# Interface edits to an antibody Fv against a DUF424 protein

The surface covered by the binder, on a DUF424 domain-containing protein from Thermoprotei, consisted mostly of β-strands. It offered aliphatic side chains, exposed backbone, a pair of helical phenylalanines and an acidic turn.

Target sequence: MVSSKREGKLYLKVMEVDDGTGIKTVIAICDAELLGKTFREGDKVLAINEEFFKGDLVDTDEVMPYLERAYTALIVGERAVSLALELGLIHPDAIFKISGIPYAQIVRM

Starting antibody Fv: VH: QVQLVQSGAEVKKPGASVKVSCKAFGYTFNFFYMHWVRQAPGQGLEWVGWINPLLLTTNYAQKFQGRVTMTRDTSISTAYMELSRLRSDDTAVYYCARSLPPSVPGAIWGQGTMVTVSS VL: DIQMTQSPSSVSASVGDRVTIACRASESIGKNLNWYQQRPGKAPQLLIYAASKLQSGVPSRFSGSGSGTDFTLTINSLQPEDFATYYCQQYSYLPSTFGGGTKLEIK

Structure prediction before any mutation:
């Protein structure tokens, strides 16, 4: 059995954002195969822009420390969302979908 | 200093369209939802919808579905709301409002844009 | 859609008074409720978020309480600048909805 370079992997991008009170660390995570794609459902669009999502190509284990520390995380795809659910970082009711693609934002206050 | 600055007042005929802009200052624009809320003269506040500028996801109140489009231009930190097939009861002040970090609505408001629809 | 019912629709009060404004949701919204102050000709300003948390820069005479369906905004020792219209907003369900407003007038 031969896995592809991207099979089962995630893109992880670490960014700094200014919320008006200071610089915060945020992350963007997407299932690797979703990078660069745009999904539409009626008037609704979900764009997984390379500008914001193309970070390091990583395994799920490598993501966990960043999820524990980030001020907020943007999470797109079945693998990424399932990981956040398993870790208890999001409630199922906070998951949105467009064309069957789940996404969520983790919030730490 | 966090600030939202909206485009100027507009007068339109029924059936026309209007596009209101909201330029953001003092924060990382893409990471916070932008809400649009309107207020007809002498009336209360009415939610129109939101856009997530990073993901381009949107959500519109049902009464505006099919007539409203929310967009943004990240290069100038600006959100837009376009409302088409205008009616006289669309006459209102239209506000943009940034979420609280991370997603609680209504933390920071623009000054409002009066849109008058009259024949 | 969640209906938000504010009461009273208006209230007259004097400087120094304590004023309480109520907001009721047609279904449980947990604590996902904001309170806003709007002065004539101005944009709304956030006072209270998450039902009871005071926004930065808002005087401590403002407080909020409640969860589920019944919420209150309280202003202790009313000041001249507090004469405005107050709105509640729920954000548990889409579309987000506002109460009808409470106009607070000087007696």
């Amino acid at each position: 059995m031969v896995s592809s370079k991207r099979e089962g992997k995630l893109y992880l991008k670490v960014m700094e954002v200014d919320d008006g009170t200071g610089i915060k660390t945020v992350i963007a995570i997407c299932d690797a195969e979703l990078l660069g794609k745009t999904f539409r459902e009626g008037d609704k669009v979900l764009a997984i822009n390379e500008e914001f999502f193309k970070g390091d190509l990583v395994d799920t284990d490598e993501v966990m420390p960043y999820l524990e520390r980030a001020y907020t995380a943007l999470i797109v795809g079945e693998r990424a969302v399932s990981l956040a659910l398993e870790l208890g970082l999001i409630h199922p009711d906070a998951i949105f979908k467009i064309s069957g693609i789940p996404y969520a934002q983790i919030v730490r206050m | 200093q966090v600030q939202l600055v909206q485009s100027g007042a507009e007068v339109k005929k029924p059936g026309a369209s209007v596009k209101v802009s909201c330029k953001a200052f003092g924060y990382t624009f893409n990471f916070f939802y932008m809400h649009w809320v309107r207020q007809a003269p002498g009336q209360g506040l009415e939610w129109v919808g939101w856009i997530n500028p990073l993901l381009l996801t949107t959500n519109y109140a049902q009464k505006f579905q099919g007539r409203v489009t929310m967009t943004r231009d990240t290069s100038i930190s600006t959100a837009y709301m376009e409302l088409s097939r205008l009616r006289s009861d669309d006459t209102a002040v239209y506000y943009c409002a940034r979420s609280l970090p991370p997603s609680v609505p209504g933390a920071i408001w623009g000054q409002g844009t009066m849109v008058t629809v009259s024949s | 859609d969640i209906q938000m019912t504010q009461s009273p629709s208006s209230v007259s009060a004097s400087v120094g008074d304590r004023v309480t404004i109520a907001c009721r949701a047609s279904e449980s919204i947990g604590k996902n409720l904001n309170w806003y102050q709007q002065r004539p000709g101005k944009a709304p300003q956030l006072l209270i978020y998450a039902a009871s948390k005071l926004q930065s820069g808002v005087p401590s005479r403002f407080s909020g309480s409640g969860s589920g369906t019944d919420f209150t905004l309280t202003i202790n020792s009313l000041q001249p600048e507090d004469f405005a219209t107050y709105y509640c907003q729920q954000y548990s369900y889409l579309p987000s909805t506002f109460g009808g407003g409470t106009k607070l007038e000087i007696k």

All structures and binding outcomes here came from computation rather than measurement. Binder residues are marked HC (heavy chain) or LC (light chain), and numbering is sequential along each chain. Each candidate was made from the template, meaning the best design up to that point.

## 1. HC Y33R+L56Y

HC Tyr33 in CDR-H1 only grazed target Gln105, while HC Leu56 in CDR-H2 rested on target Val45. Scored against the target, the candidate showed a predicted loss in affinity and was set aside.

It gave no reliable model of the complex, so neither the added charge nor the larger ring could be singled out.

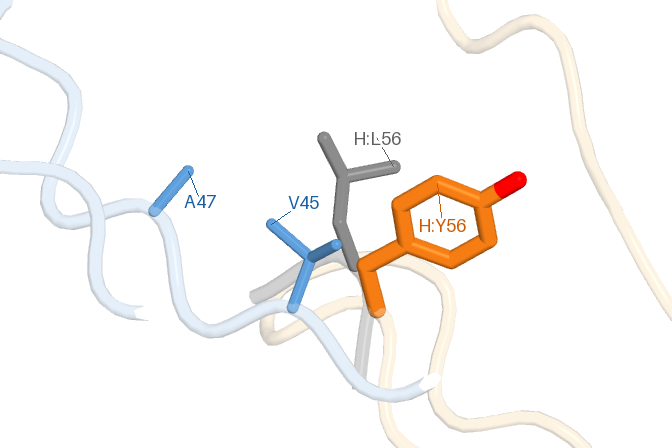
HC L56Y beside target Val45 and Ala47, with the old side chain gray, the new one orange and target residues blue. The close-ups each come from a single predicted structure, whose polar contacts are dashed; the text follows the consensus of the predictions, so the two can differ.

## 2. HC Y27H+N30T

In CDR-H1, HC Tyr27 lay against target Asp19, and HC Asn30 brushed target Phe52. Binding under these edits was predicted to be impaired, and the template stood.

The new contacts were uncertain. The smaller histidine ring may have covered the acidic turn less well, although threonine could also have contributed.

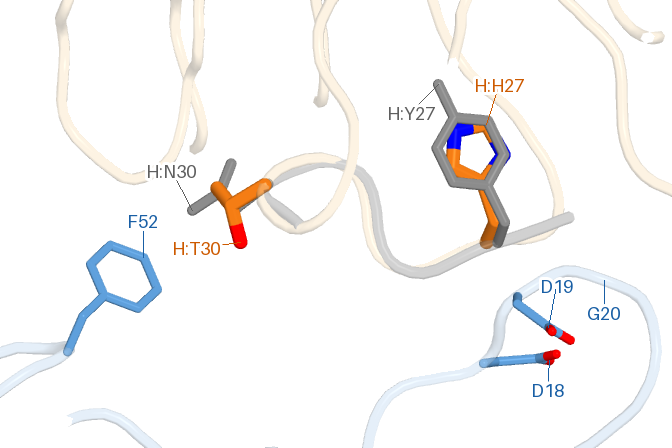
HC Y27H+N30T overlaid on the template's pose, with target Asp18, Asp19, Gly20 and Phe52.

## 3. HC N30Y+P101F

HC Asn30 sat at the fringe of target Phe52, and HC Pro101 in CDR-H3 met target Asp19 and Tyr71. By prediction, the edits left the binder holding the target less tightly, and they were dropped.

No dependable pose emerged. Either aromatic ring might have crowded a site that had held a small residue.

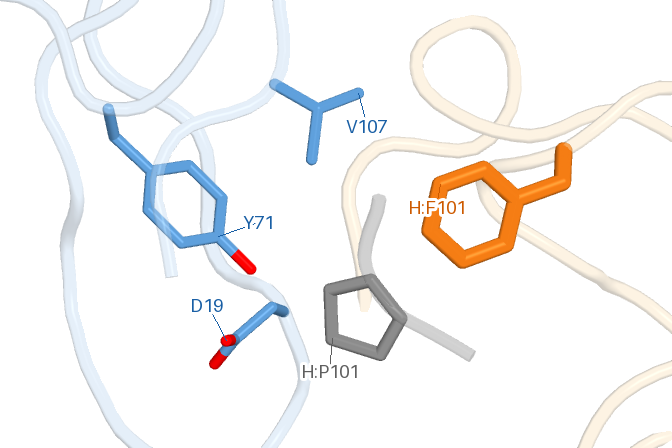
HC P101F overlaid on the template's pose, with target Asp19, Tyr71 and Val107.

## 4. HC L54R+P102G

HC Leu54 in CDR-H2 leaned on target Phe52, and HC Pro102 in CDR-H3 on target Val107. Carrying both edits, the candidate was predicted to be a weaker binder than the template and was not kept.

Its placement was unresolved. Putting a charge against an aromatic patch was a plausible cost, though the arginine was not tested alone.

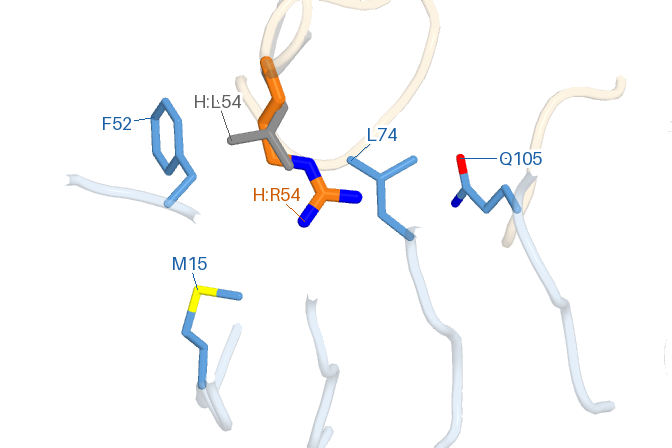
HC L54R with target Met15, Phe52, Leu74 and Gln105.

## 5. HC F31R+L55H

HC Phe31 in CDR-H1 nestled among target Met15, Val17, Val26 and Leu74. HC Leu55 in CDR-H2 contacted target Leu46, Phe53 and Tyr103 and shared a backbone hydrogen bond with target Ala47. The candidate scored a computed loss in affinity, leaving the template unchanged.

No trustworthy structure resulted. Both edits put polar groups into hydrophobic sites, where shedding water would probably have been costly.

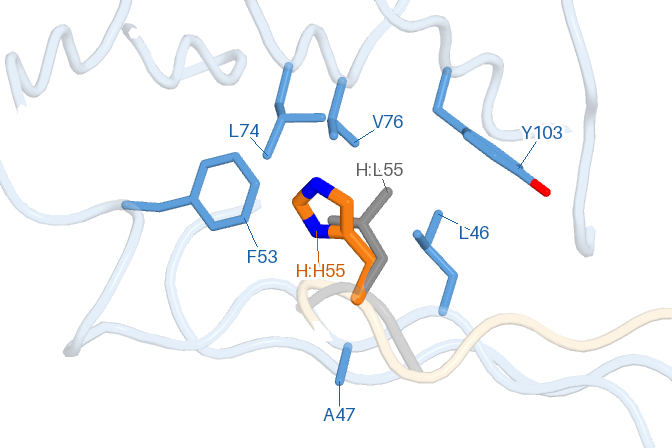
HC L55H overlaid on the template's pose, with target Leu46, Ala47, Phe53 and Tyr103.

## 6. HC L56F

HC Leu56 rested on target Val45. Predicted binding under L56F was roughly preserved, and the template kept its leucine.

Phenylalanine met the same valine, suggesting that the site had room for a ring but offered it nothing extra.

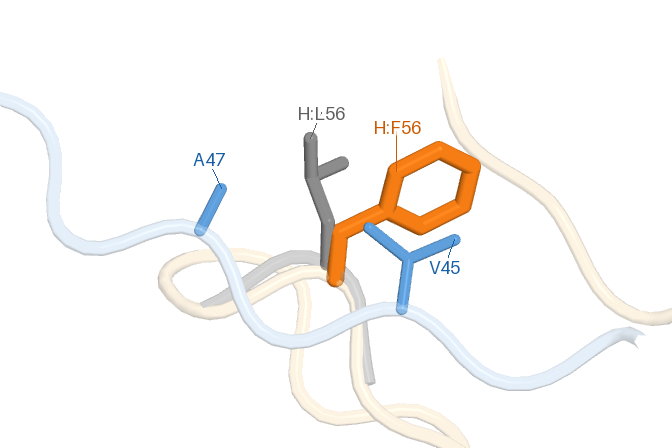
HC L56F with target Val45 and Ala47.

## 7. HC Y33D+P101N

HC Tyr33 lightly touched target Gln105, and HC Pro101 lay against target Asp19 and Tyr71. As modelled, the edits left the binder gripping the target more tightly, and this candidate became the template.

HC Asp33 had no persistent target contact, while HC Asn101 settled against target Val107. Those contacts did not readily explain the gain. Removing a bulky ring or freeing the backbone from proline may have helped the loops seat.

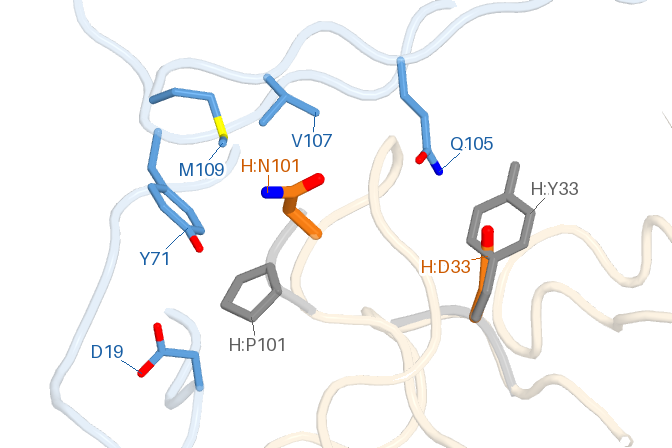
HC Y33D+P101N with target Asp19, Tyr71, Gln105 and Val107.

## 8. HC F32Y

HC Phe32 in CDR-H1 contacted target Val17 and Asp19. Carrying F32Y, the candidate was expected to be a far weaker binder than the template and was discarded.

It could not be placed reliably. The only addition was a hydroxyl, which may have lacked room or been buried without a hydrogen-bond partner.

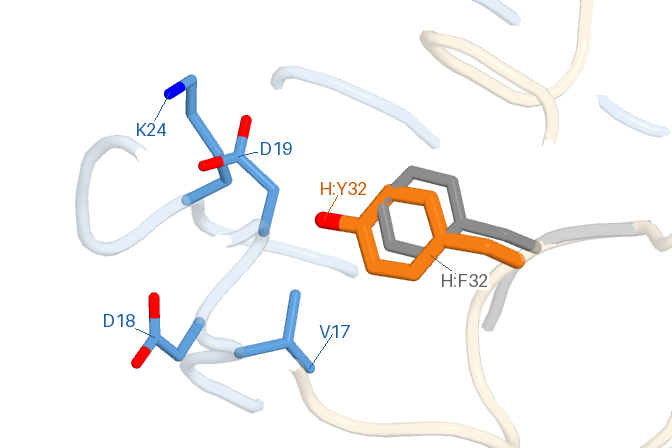
HC F32Y with target Val17, Asp18, Asp19 and Lys24.

## 9. HC Y27N

HC Tyr27 covered target Asp19. Scored against the target, Y27N gave a large predicted loss in affinity, so tyrosine stayed.

The bound arrangement was uncertain. Together with the earlier histidine candidate, this suggested that a large ring was needed to cover the turn or to support CDR-H1.

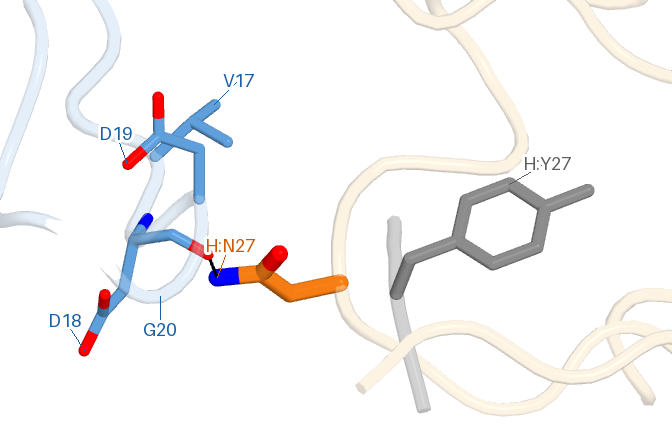
HC Y27N with target Val17, Asp18, Asp19 and Gly20.

## 10. HC L56V + LC Y49R

HC Leu56 sat on target Val45, and framework residue LC Tyr49 just reached target Met109. Computed binding under the pair was impaired, and neither edit was retained.

HC Val56 only skimmed target Val45 and Ala47, and LC Arg49 made no lasting contact. Valine may have been too short, and arginine a poor partner for methionine.

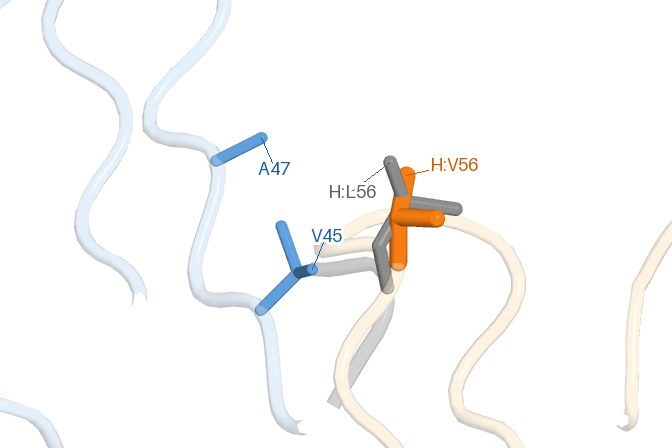
HC L56V with target Val45 and Ala47.

## 11. HC L55N

HC Leu55 filled the space by target Leu46, Phe53 and Tyr103, its backbone bonded to target Ala47. L55N was predicted to leave the binder attached far less tightly and was rejected.

No convincing pose was obtained. Asparagine is close to leucine in size, so the loss pointed to a need for nonpolar character here.

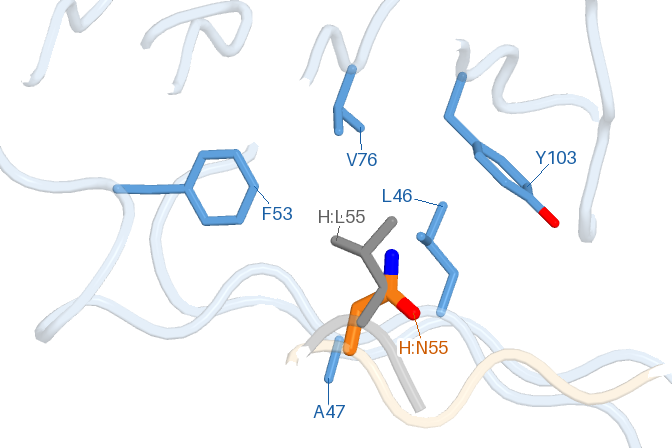
HC L55N overlaid on the template's pose, with target Leu46, Ala47, Phe53 and Tyr103.

## 12. HC T28K+T57V

HC Thr28 in CDR-H1 touched target Val17 and hydrogen-bonded to the backbone of target Asp18. HC Thr57 in CDR-H2 paired backbones with target Val45 and contacted target Leu46, Ile98 and Tyr103. With both edits, the candidate was modelled as a much weaker binder than the template and went no further.

Its contacts could not be assigned. Lysine's length or the loss of either threonine hydroxyl might have disturbed the backbone pairing.

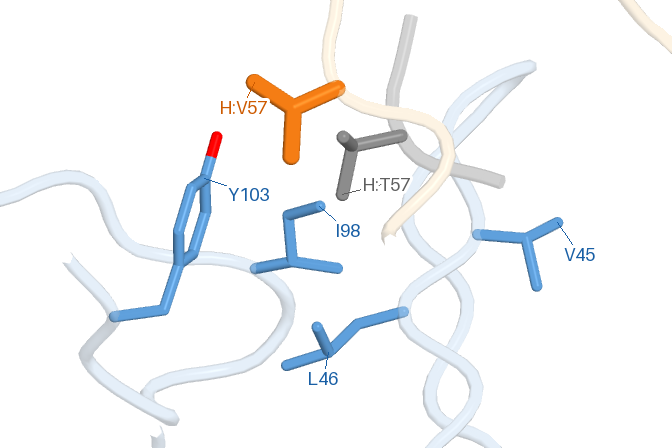
HC T57V with target Val45, Leu46, Ile98 and Tyr103.

## 13. HC T28D

HC Thr28 lay on target Val17 and held the backbone of target Asp18 through both main chain and side chain. Scored against the target, T28D gave a large predicted gain in affinity and entered the template.

HC Asp28 kept these interactions and also packed against target Asp18. Elsewhere, HC Leu54 gained contact with target Phe53 and lost a backbone hydrogen bond to target Asn49. A carboxylate is a good acceptor for a backbone NH, which may have outweighed repulsion from nearby target acids.

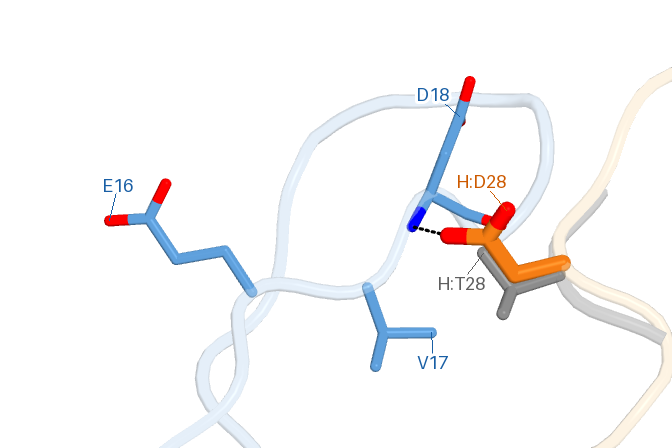
HC T28D with target Glu16, Val17 and Asp18.

## 14. HC P102F

HC Pro102 now contacted target Thr72, Gln105 and Val107. Binding under P102F was predicted to be impaired, and the template held.

The ring reached target Val26 and kept Thr72 and Gln105, but gave up Val107. HC Gln65 also lost its hydrogen bond to target Asp43. The added bulk may have nudged the binder out of its preferred seating.

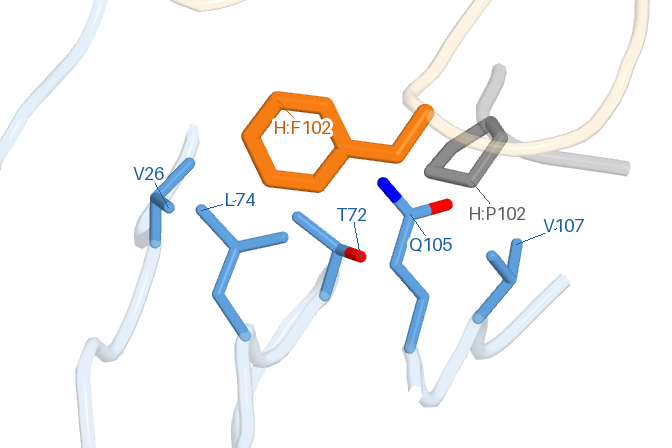
HC P102F with target Val26, Thr72, Gln105 and Val107.

## 15. HC P102G + LC Y49F

HC Pro102 sat against target Thr72, Gln105 and Val107, while LC Tyr49 grazed target Met109. In the prediction, these edits left the binder bound more tightly, and both were carried forward.

HC Gly102 only brushed target Gln105 and Val107, and LC Phe49 pressed against target Met109. HC Asp33 gained a hydrogen bond to target Gln105, while HC Asn101 gained contact with target Tyr71 and a hydrogen bond to the backbone of target Arg108. Glycine may have let its neighbours approach, and phenylalanine may have suited methionine better, but their shares were not separable. The result also cast suspicion on HC L54R in candidate 4.

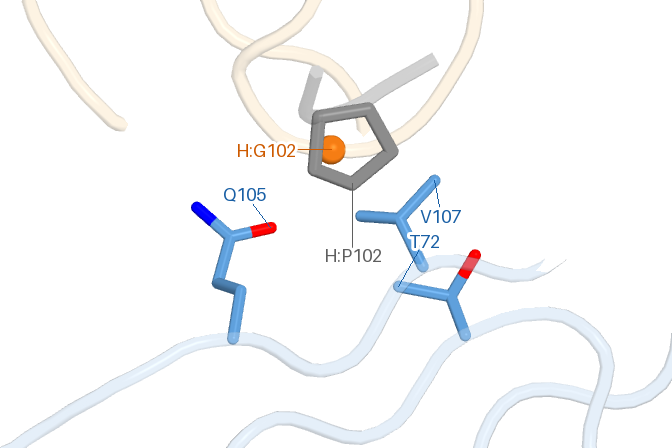
HC P102G with target Thr72, Gln105 and Val107.

## 16. HC F31I+T57F

HC Phe31 contacted target Met15, Val17 and Phe52, and HC Thr57 met target Leu46 and Tyr103. Carrying the pair, the candidate was predicted to be a far weaker binder than the template and was dropped.

HC Ile31 kept the same partners, but HC Phe57 retained only target Tyr103, and the pose shifted. HC Val2 left target Gly20, HC Tyr27 left target Asp19, and HC Asp28 lost its backbone pairing with target Asp18. New contacts from HC Leu55 to target Leu74, and from HC Leu100 to target Asp19 and Lys24, evidently did not compensate. The bulky HC Phe57 may have tilted the binder, though isoleucine could have shared the blame.

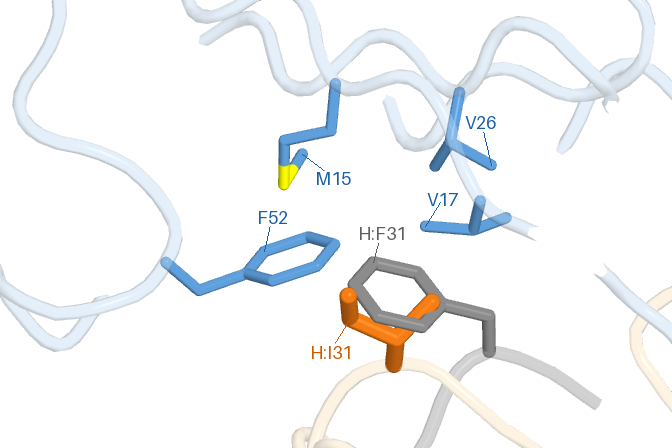
HC F31I with target Met15, Val17, Val26 and Phe52.

## 17. HC F31L+L56D

HC Phe31 lay among target Met15, Val17 and Phe52, and HC Leu56 covered target Val45 and Ala47. Against the target, the candidate scored a large computed loss in affinity and was not adopted.

No reliable complex was available to inspect. Aspartate probably suited the nonpolar strand surface poorly, and leucine may have filled the phenylalanine's site incompletely.

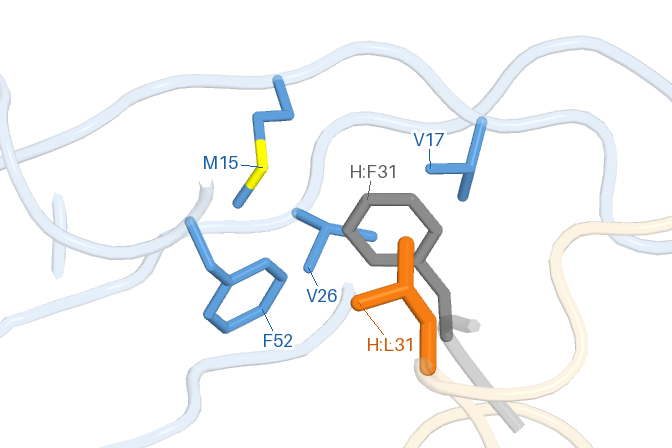
HC F31L with target Met15, Val17, Val26 and Phe52.

## The final design and the target's preferences

The best design was candidate 15, carrying HC T28D+Y33D+P101N+P102G and LC Y49F. It was predicted to bind far better than the start, and its interface was modelled with confidence.

Final sequence: VH: QVQLVQSGAEVKKPGASVKVSCKAFGYDFNFFDMHWVRQAPGQGLEWVGWINPLLLTTNYAQKFQGRVTMTRDTSISTAYMELSRLRSDDTAVYYCARSLNGSVPGAIWGQGTMVTVSS VL: DIQMTQSPSSVSASVGDRVTIACRASESIGKNLNWYQQRPGKAPQLLIFAASKLQSGVPSRFSGSGSGTDFTLTINSLQPEDFATYYCQQYSYLPSTFGGGTKLEIK

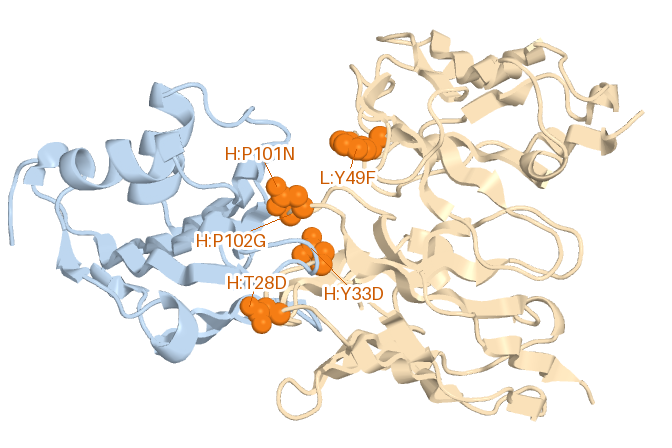
The whole final complex, with the target pale blue, the binder pale orange and side chains that differ from the start as orange spheres.

Along target Val17 to Asp19, the predictions favored aspartate at HC 28 to engage the backbone, with the rings of HC Tyr27 and Phe32 nearby. By target Leu46 and Phe53, they favored the nonpolar HC Leu55. These preferences were the clearest, since each rested on a single edit. HC 56 accepted either leucine or phenylalanine over target Val45.

Paired edits gave more tentative support to hydrophobic HC Phe31 and Leu54 around target Phe52, a compact HC Thr57, and LC Phe49 against target Met109. They also favored short hydrogen-bonding side chains at HC 33 and 101, alongside glycine at HC 102.

The predictions argued against polar or charged residues on the hydrophobic patches, a small polar residue at HC 27, an added hydroxyl at HC 32, and a bulky ring at HC 102 or, less certainly, HC 57 and 101.